# A nanobody against a LysR-family regulator

A threonine at the end of a helix offers a binder a hydroxyl, a methyl group and a backbone carbonyl in one spot. It belongs to the target, a LysR-family regulatory helix-turn-helix protein from Acinetobacter bohemicus, possibly represented here by one domain. All structures and effects below are predicted, and none comes from measurement.

Target sequence: MQLNALRYFVMVATTGSFAATAKHFQVPPSSVSRFISGLEQEIGQQLFYRNTRSVRLTEIGENTMSKLGMYLILLISLTSRLQVRVLV

Starting nanobody: QVQLQESGGGLVQPGGSLRLSCAASGSISSTSWVGWYRQPPGKQREWVATIYKLGLYIYADSVKGRFAISRDNAKNTVYLQMNDLKPEDTAVYYCNAYGKGERSWGQGTQVTVSS

Predicted structure:
């Protein structure tokens, strides 16, 4: 499982946009889509519904954000700069 | 179904500051996160910043160091403090809340940065 795929997942869920996620990480939008699809294939479950006008999490996607999102949000914040403080 | 209302927009000179508010009709503490977005003239809506339930926050690179997002659960409101404003920050600013599988959007507030 690629750590970047998890970071992309959290950011797509957060922003509601594959394009915004790609811009944030300075990668092609196709890379964001490919990495998330690879993650979904690896776990055997969809994290996002595909047939909607807006980005929507599946129930598995919601659970993944709830359980892992805290750690991944911290990692995204730290890789941007070390000035972010996490409140516990 | 949270209903959102933005306020605090206006006209400001470059280098100035504004504070946007996003007031919620339902409990904002029941949402998983609240974000700010903006739509510059003639461009697509873009993400600006997000605050999560436990007080974590993330910013777009273009506003990091200049904007600060915060939440007051007692007032049921999320704020966006915008400092050192630039002409490229001119946009309609929207807040958006996510929770229970639903995204709710506000109506937007106009911010214009012009000399």
């Amino acid at each position: 499982m690629q750590l970047n795929a998890l970071r992309y997942f959290v950011m797509v869920a957060t922003t509601g946009s594959f394009a915004a996620t790609a811009k944030h990480f300075q990668v092609p939008p196709s890379s964001v889509s490919r990495f998330i699809s690879g993650l979904e294939q690896e776990i055997g479950q969809q994290l996002f519904y595909r047939n909607t006008r807006s980005v929507r999490l599946t129930e598995i996607g919601e659970n993944t954000m709830s359980k892992l999102g805290m750690y991944l949000i911290l990692l995204i914040s730290l890789t941007s700069r070390l000035q972010v403080r996490v409140l516990v | 179904q949270v209903q959102l209302q933005e306020s605090g927009g206006g006209l400001v000179q470059p280098g100035g500051s504004l504070r946007l508010s996003c007031a919620a009709s339902g409990s904002i503490s029941s949402t998983s996160w609240v974000g700010w977005y903006r739509q510059p003239p003639g461009k697509q809506r873009e993400w600006v910043a997000t605050i999560y339930k436990l007080g974590l926050y993330i910013y777009a690179d273009s506003v990091k160091g200049r904007f600060a997002i915060s939440r007051d659960n007692a007032k049921n409101t999320v704020y966006l403090q915008m400092n050192d404003l630039k002409p490229e920050d001119t946009a309609v600013y929207y807040c958006n809340a996510y929770g229970k599988g639903e995204r709710s959007w506000g109506q937007g507030t106009q911010v214009t940065v012009s000399s």

Numbering is sequential along each chain. The threonine is target T14, initially surrounded by nanobody W33, Y37, T50 and Y52. Each design mutates the incumbent, the best nanobody so far.

## W33Y + I58G + Y98F

What do mutations in all three CDRs do? They are predicted to diminish binding, and no reliable pose emerges. W33 loses its larger ring against target A13, T14 and M65, I58 its side chain against M11, and Y98 its hydroxyl for bonding to E62. Any could be responsible.

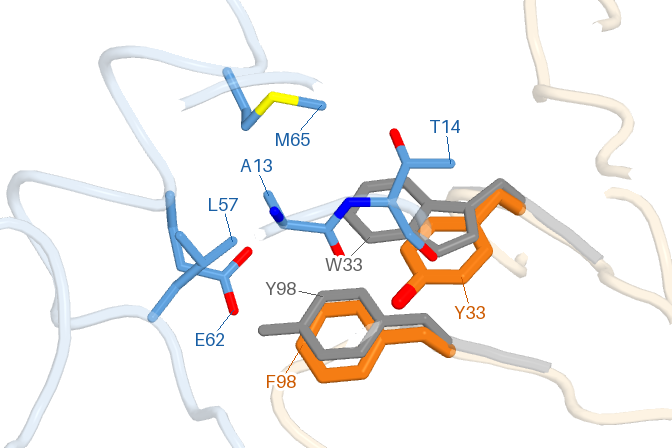
W33Y and Y98F overlaid on the earlier pose near target A13, T14, L57, E62 and M65, with old side chains gray, new ones orange and target residues blue. Only one of the repeated predictions is pictured each time, with dashes for its possible hydrogen bonds; some don't hold up in repeat predictions, and the text doesn't count them.

## Y57G + Y59S + Y98F

How does replacing three tyrosines fare? The design is predicted to bind worse, with its placement uncertain. In CDR2, Y57 has no stable contact and Y59 only grazes target H24. Y98's missing hydroxyl might matter, but so might lost support for the loop.

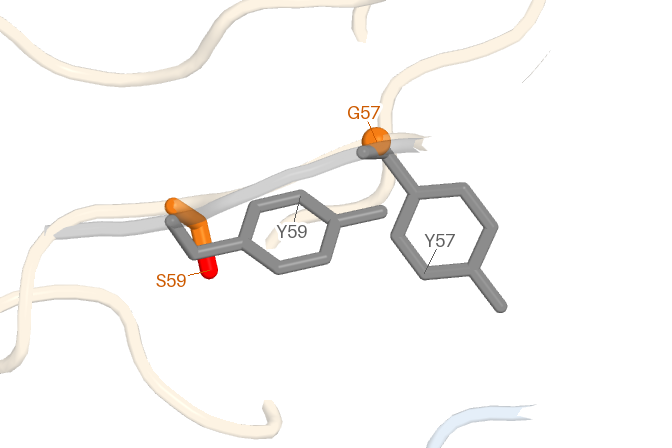
Y57G and Y59S overlaid on the earlier pose, with no target residue close enough to draw.

## Y59N

And asparagine alone at 59? Predicted binding diminishes, and the complex is unresolved. Y59's faint contact with target H24 hardly explains this; its ring may support the nanobody itself.

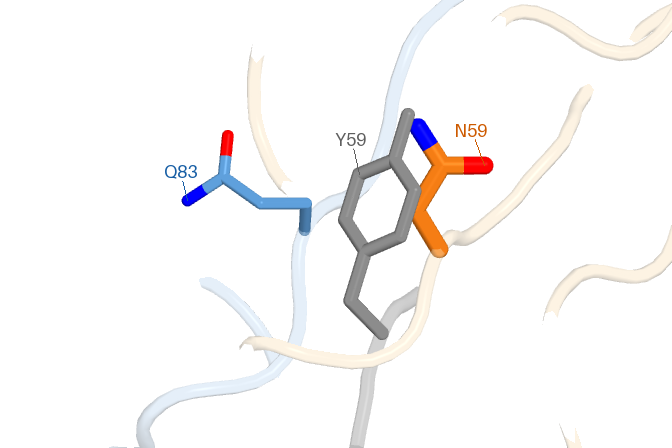
Y59N with target Q83.

## T50I

What does isoleucine do at 50? It is predicted to diminish binding and yields no dependable pose. T50, in CDR2, rests against target T14, where a larger side chain without a hydroxyl may fit poorly.

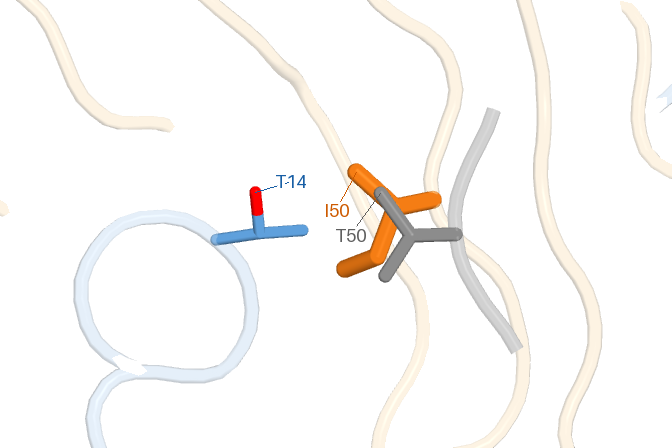
T50I with target T14.

## L56Y

How does a ring fare at 56? Predicted binding is about unchanged, so the incumbent stays. This CDR2 position trades target I73 and V86 for L74, apparently exchanging one hydrophobic contact surface for another.

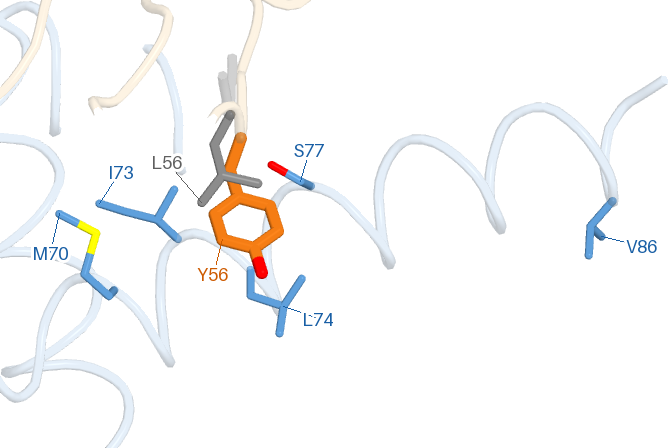
L56Y with target M70, I73, L74, S77 and V86.

## I58R + Y59R + Y98L

What follows from two arginines and a leucine? The nanobody is predicted to bind worse and has no convincing placement. Charge replaces I58's hydrophobic contact with target M11, Y59's ring goes, and leucine cannot reproduce Y98's bond to E62. The effects cannot be separated.

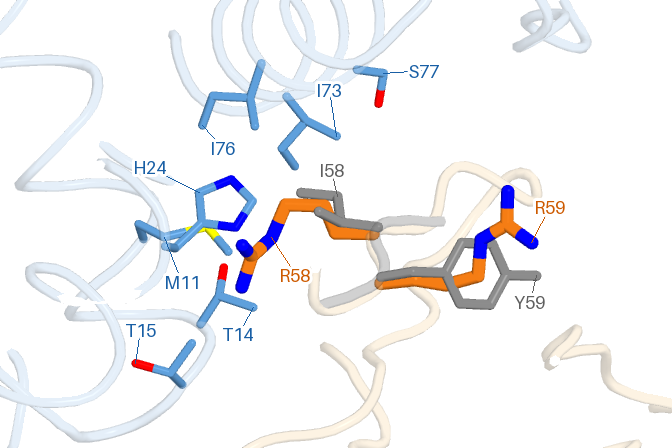
I58R and Y59R overlaid on the earlier pose near target M11, H24, I73 and I76.

## Y52T + I58N + Y98H

What about three smaller, polar side chains? This design is predicted to bind far worse, without a trustworthy pose. The incumbent's Y52, in CDR2, hydrogen-bonds to target T14 and lies against T14 and I73. Threonine probably lacks that reach, but the contacts of I58 and Y98 are at stake too.

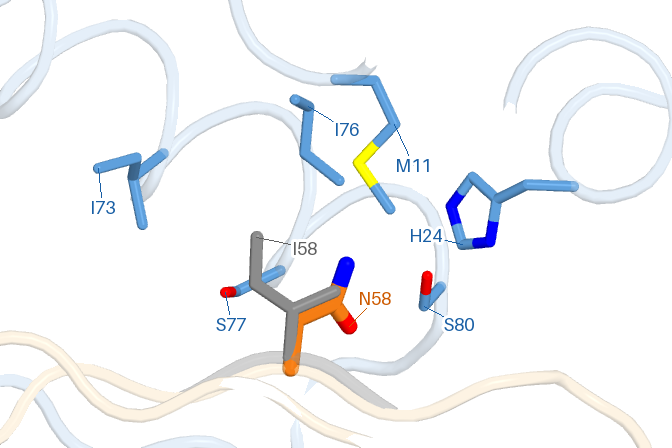
I58N overlaid on the earlier pose near target M11, I73 and I76.

## W33F + V34M + K100G

How do these CDR1 and CDR3 mutations add up? Predicted binding holds about level, and the incumbent remains. F33 still covers target A13, T14 and M65 but cannot make tryptophan's bond to the T14 backbone. M34 makes no stable contact, while G100's backbone bonds to target E62. The pose shifts: S32, Y98 and R103 gain hydrogen bonds as Y37 leaves target T15, so gains may offset losses.

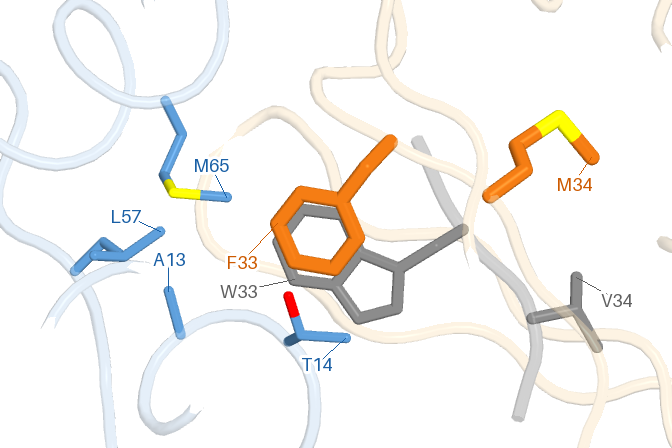
W33F and V34M with target A13, T14, L57 and M65.

## I58L

What does moving a methyl branch do? It is predicted to boost binding, making this the incumbent. Position 58 leaves target M11 for I73, I76 and S77, where leucine's shape plausibly suits the largely hydrophobic helix face. Meanwhile, R103 gains a bond to the target's T14 backbone and Y37 loses one to T15.

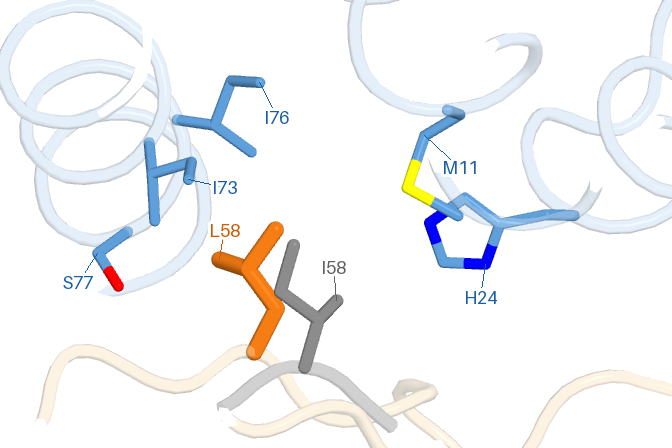
I58L with target M11, I73, I76 and S77.

## K53R + Y57L + K100N

How does this CDR2 and CDR3 combination fare? Predicted binding diminishes sharply, and no credible pose forms. None of the replaced residues holds a stable target contact in the incumbent, so contacts leave the result unexplained.

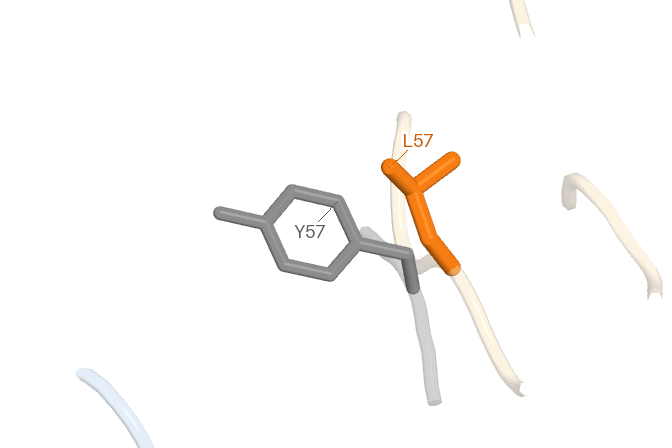
Y57L, with no target residue close enough to draw.

## S32L + W33L + Y57L

What do three leucines bring? The design is predicted to bind better and becomes the incumbent. In CDR1, L32 reaches target E62, which serine does not hold, while L33 only brushes A13 and T14. Nanobody L57 makes no stable contact. Y52 gains a bond to the target's T14 backbone, perhaps compensating for W33's, and R103 loses its bonds to A13 and T14. No single mutation can take the credit.

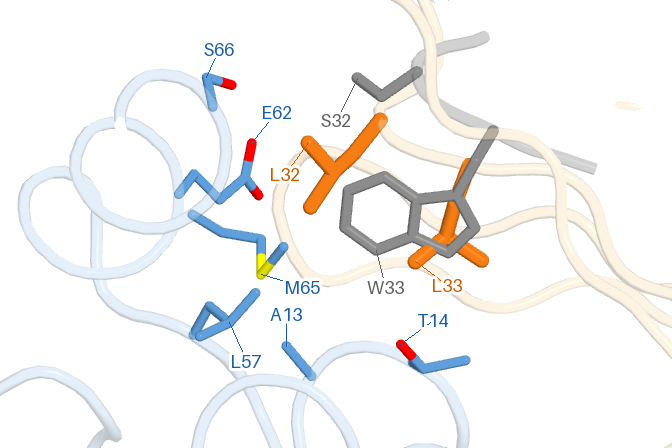
S32L and W33L with target A13, T14, E62 and M65.

## L56G

What happens without a side chain at 56? The nanobody is predicted to bind worse. L56 lies against target L72 and I73, whereas glycine only skims M70 and I73. R103 recovers its bonds, but Y52 loses its backbone bond to T14. Since tyrosine is tolerated here in an earlier design, hydrophobic bulk seems useful.

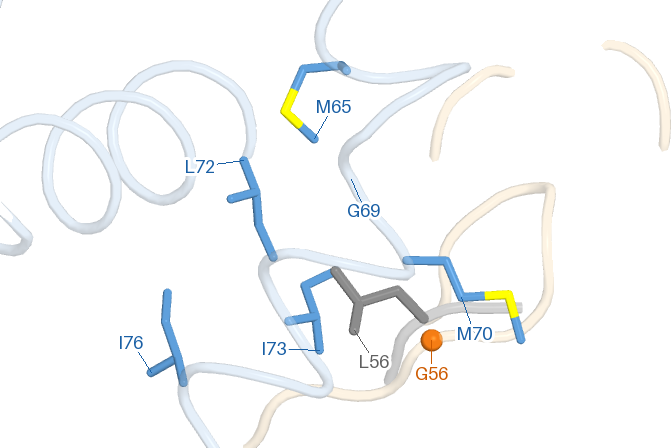
L56G with target M70, L72 and I73.

## L54S

How does serine fare at 54? Predicted binding gets a boost, and the incumbent changes. This CDR2 position moves from target M70 to G69, which L56 now also contacts. Glycine leaves the helix backbone exposed, so a small partner may let the loop settle closer.

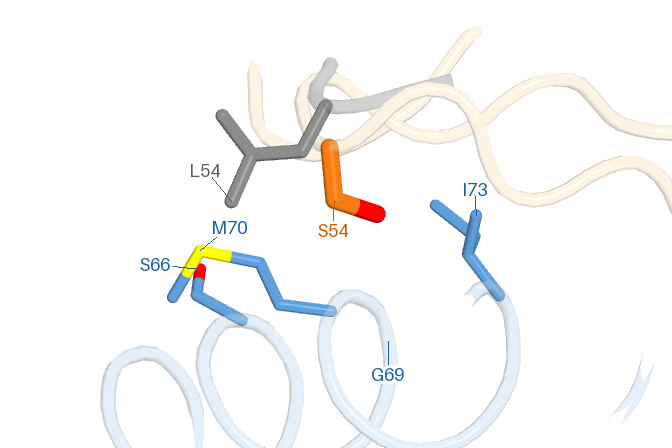
L54S with target G69, M70 and I73.

## K53R

What does arginine alone do at 53? Predicted binding is essentially the same, and the incumbent stands. Arginine adds a hydrogen bond to target S66 that lysine lacks, but a bond competing with water may be worth little.

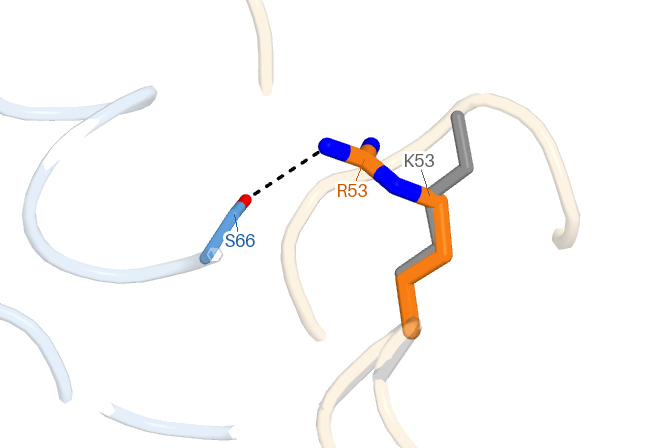
K53R with target S66.

## T50I

How does this mutation fare in the current incumbent? It is predicted to diminish binding here too. Isoleucine still contacts target T14, so lost contact is no explanation. Both results suggest that threonine's size or polarity suits this spot.

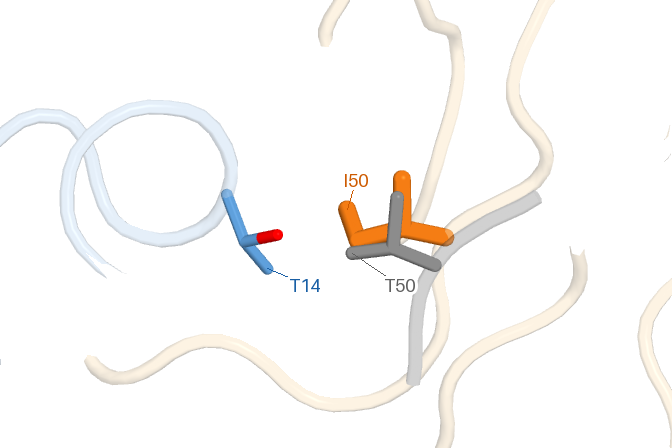
T50I with target T14.

## Y98Q

What does glutamine do at 98? The design is predicted to bind worse. Y98, in CDR3, lies against target L57 and bonds to its backbone; glutamine merely grazes A13 and L57. G101 gains a backbone bond to target R56, while nanobody L56 loses G69. The ring probably supplies both surface and reach.

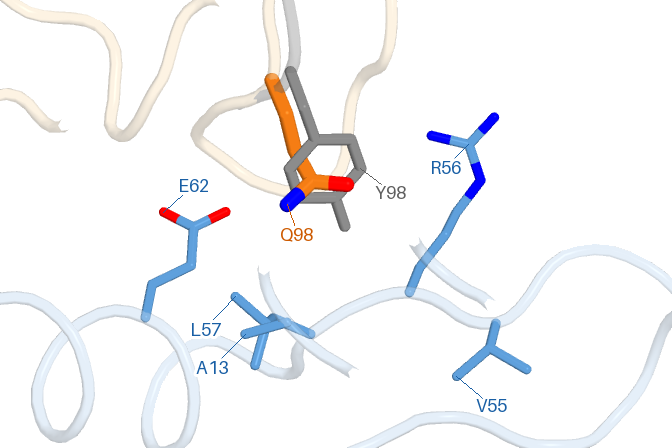
Y98Q with target A13, R56, L57 and E62.

## What this target wants

The best design carries S32L + W33L + L54S + Y57L + I58L and is predicted to bind far better than the start.

Final nanobody: QVQLQESGGGLVQPGGSLRLSCAASGSISSTLLVGWYRQPPGKQREWVATIYKSGLLLYADSVKGRFAISRDNAKNTVYLQMNDLKPEDTAVYYCNAYGKGERSWGQGTQVTVSS

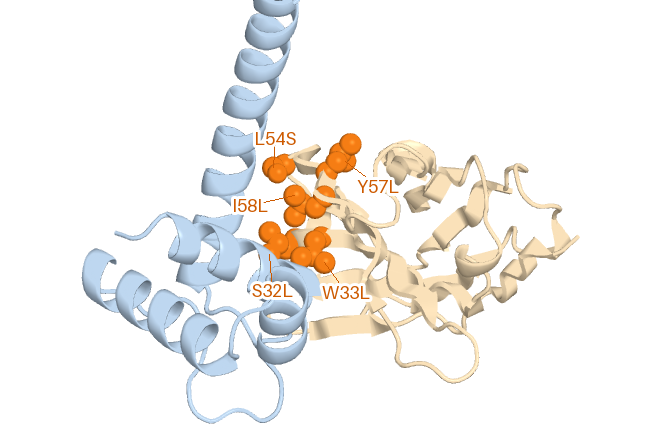
The final complex, target pale blue and nanobody pale orange, with side chains that differ from the start as orange spheres.

The predictions favor surrounding target T14 with hydrogen bonds from Y37 and Y52, a small T50, and W47, which also covers M11 and T15. Along the target's G69–I73 stretch, they favor a small residue at nanobody position 54 and hydrophobic bulk at 56. Leucine is preferred to isoleucine at 58, although its helix contacts do not persist in the final model.

On the other flank, Y98 supplies a ring and hydroxyl for target L57, L32 lies against E62 and M65, and the backbone of K100 and G101 bonds to E62. The predictions argue against isoleucine at 50, glycine at 56, asparagine at 59 and glutamine at 98, and against assuming that residues outside the contact surface can change freely.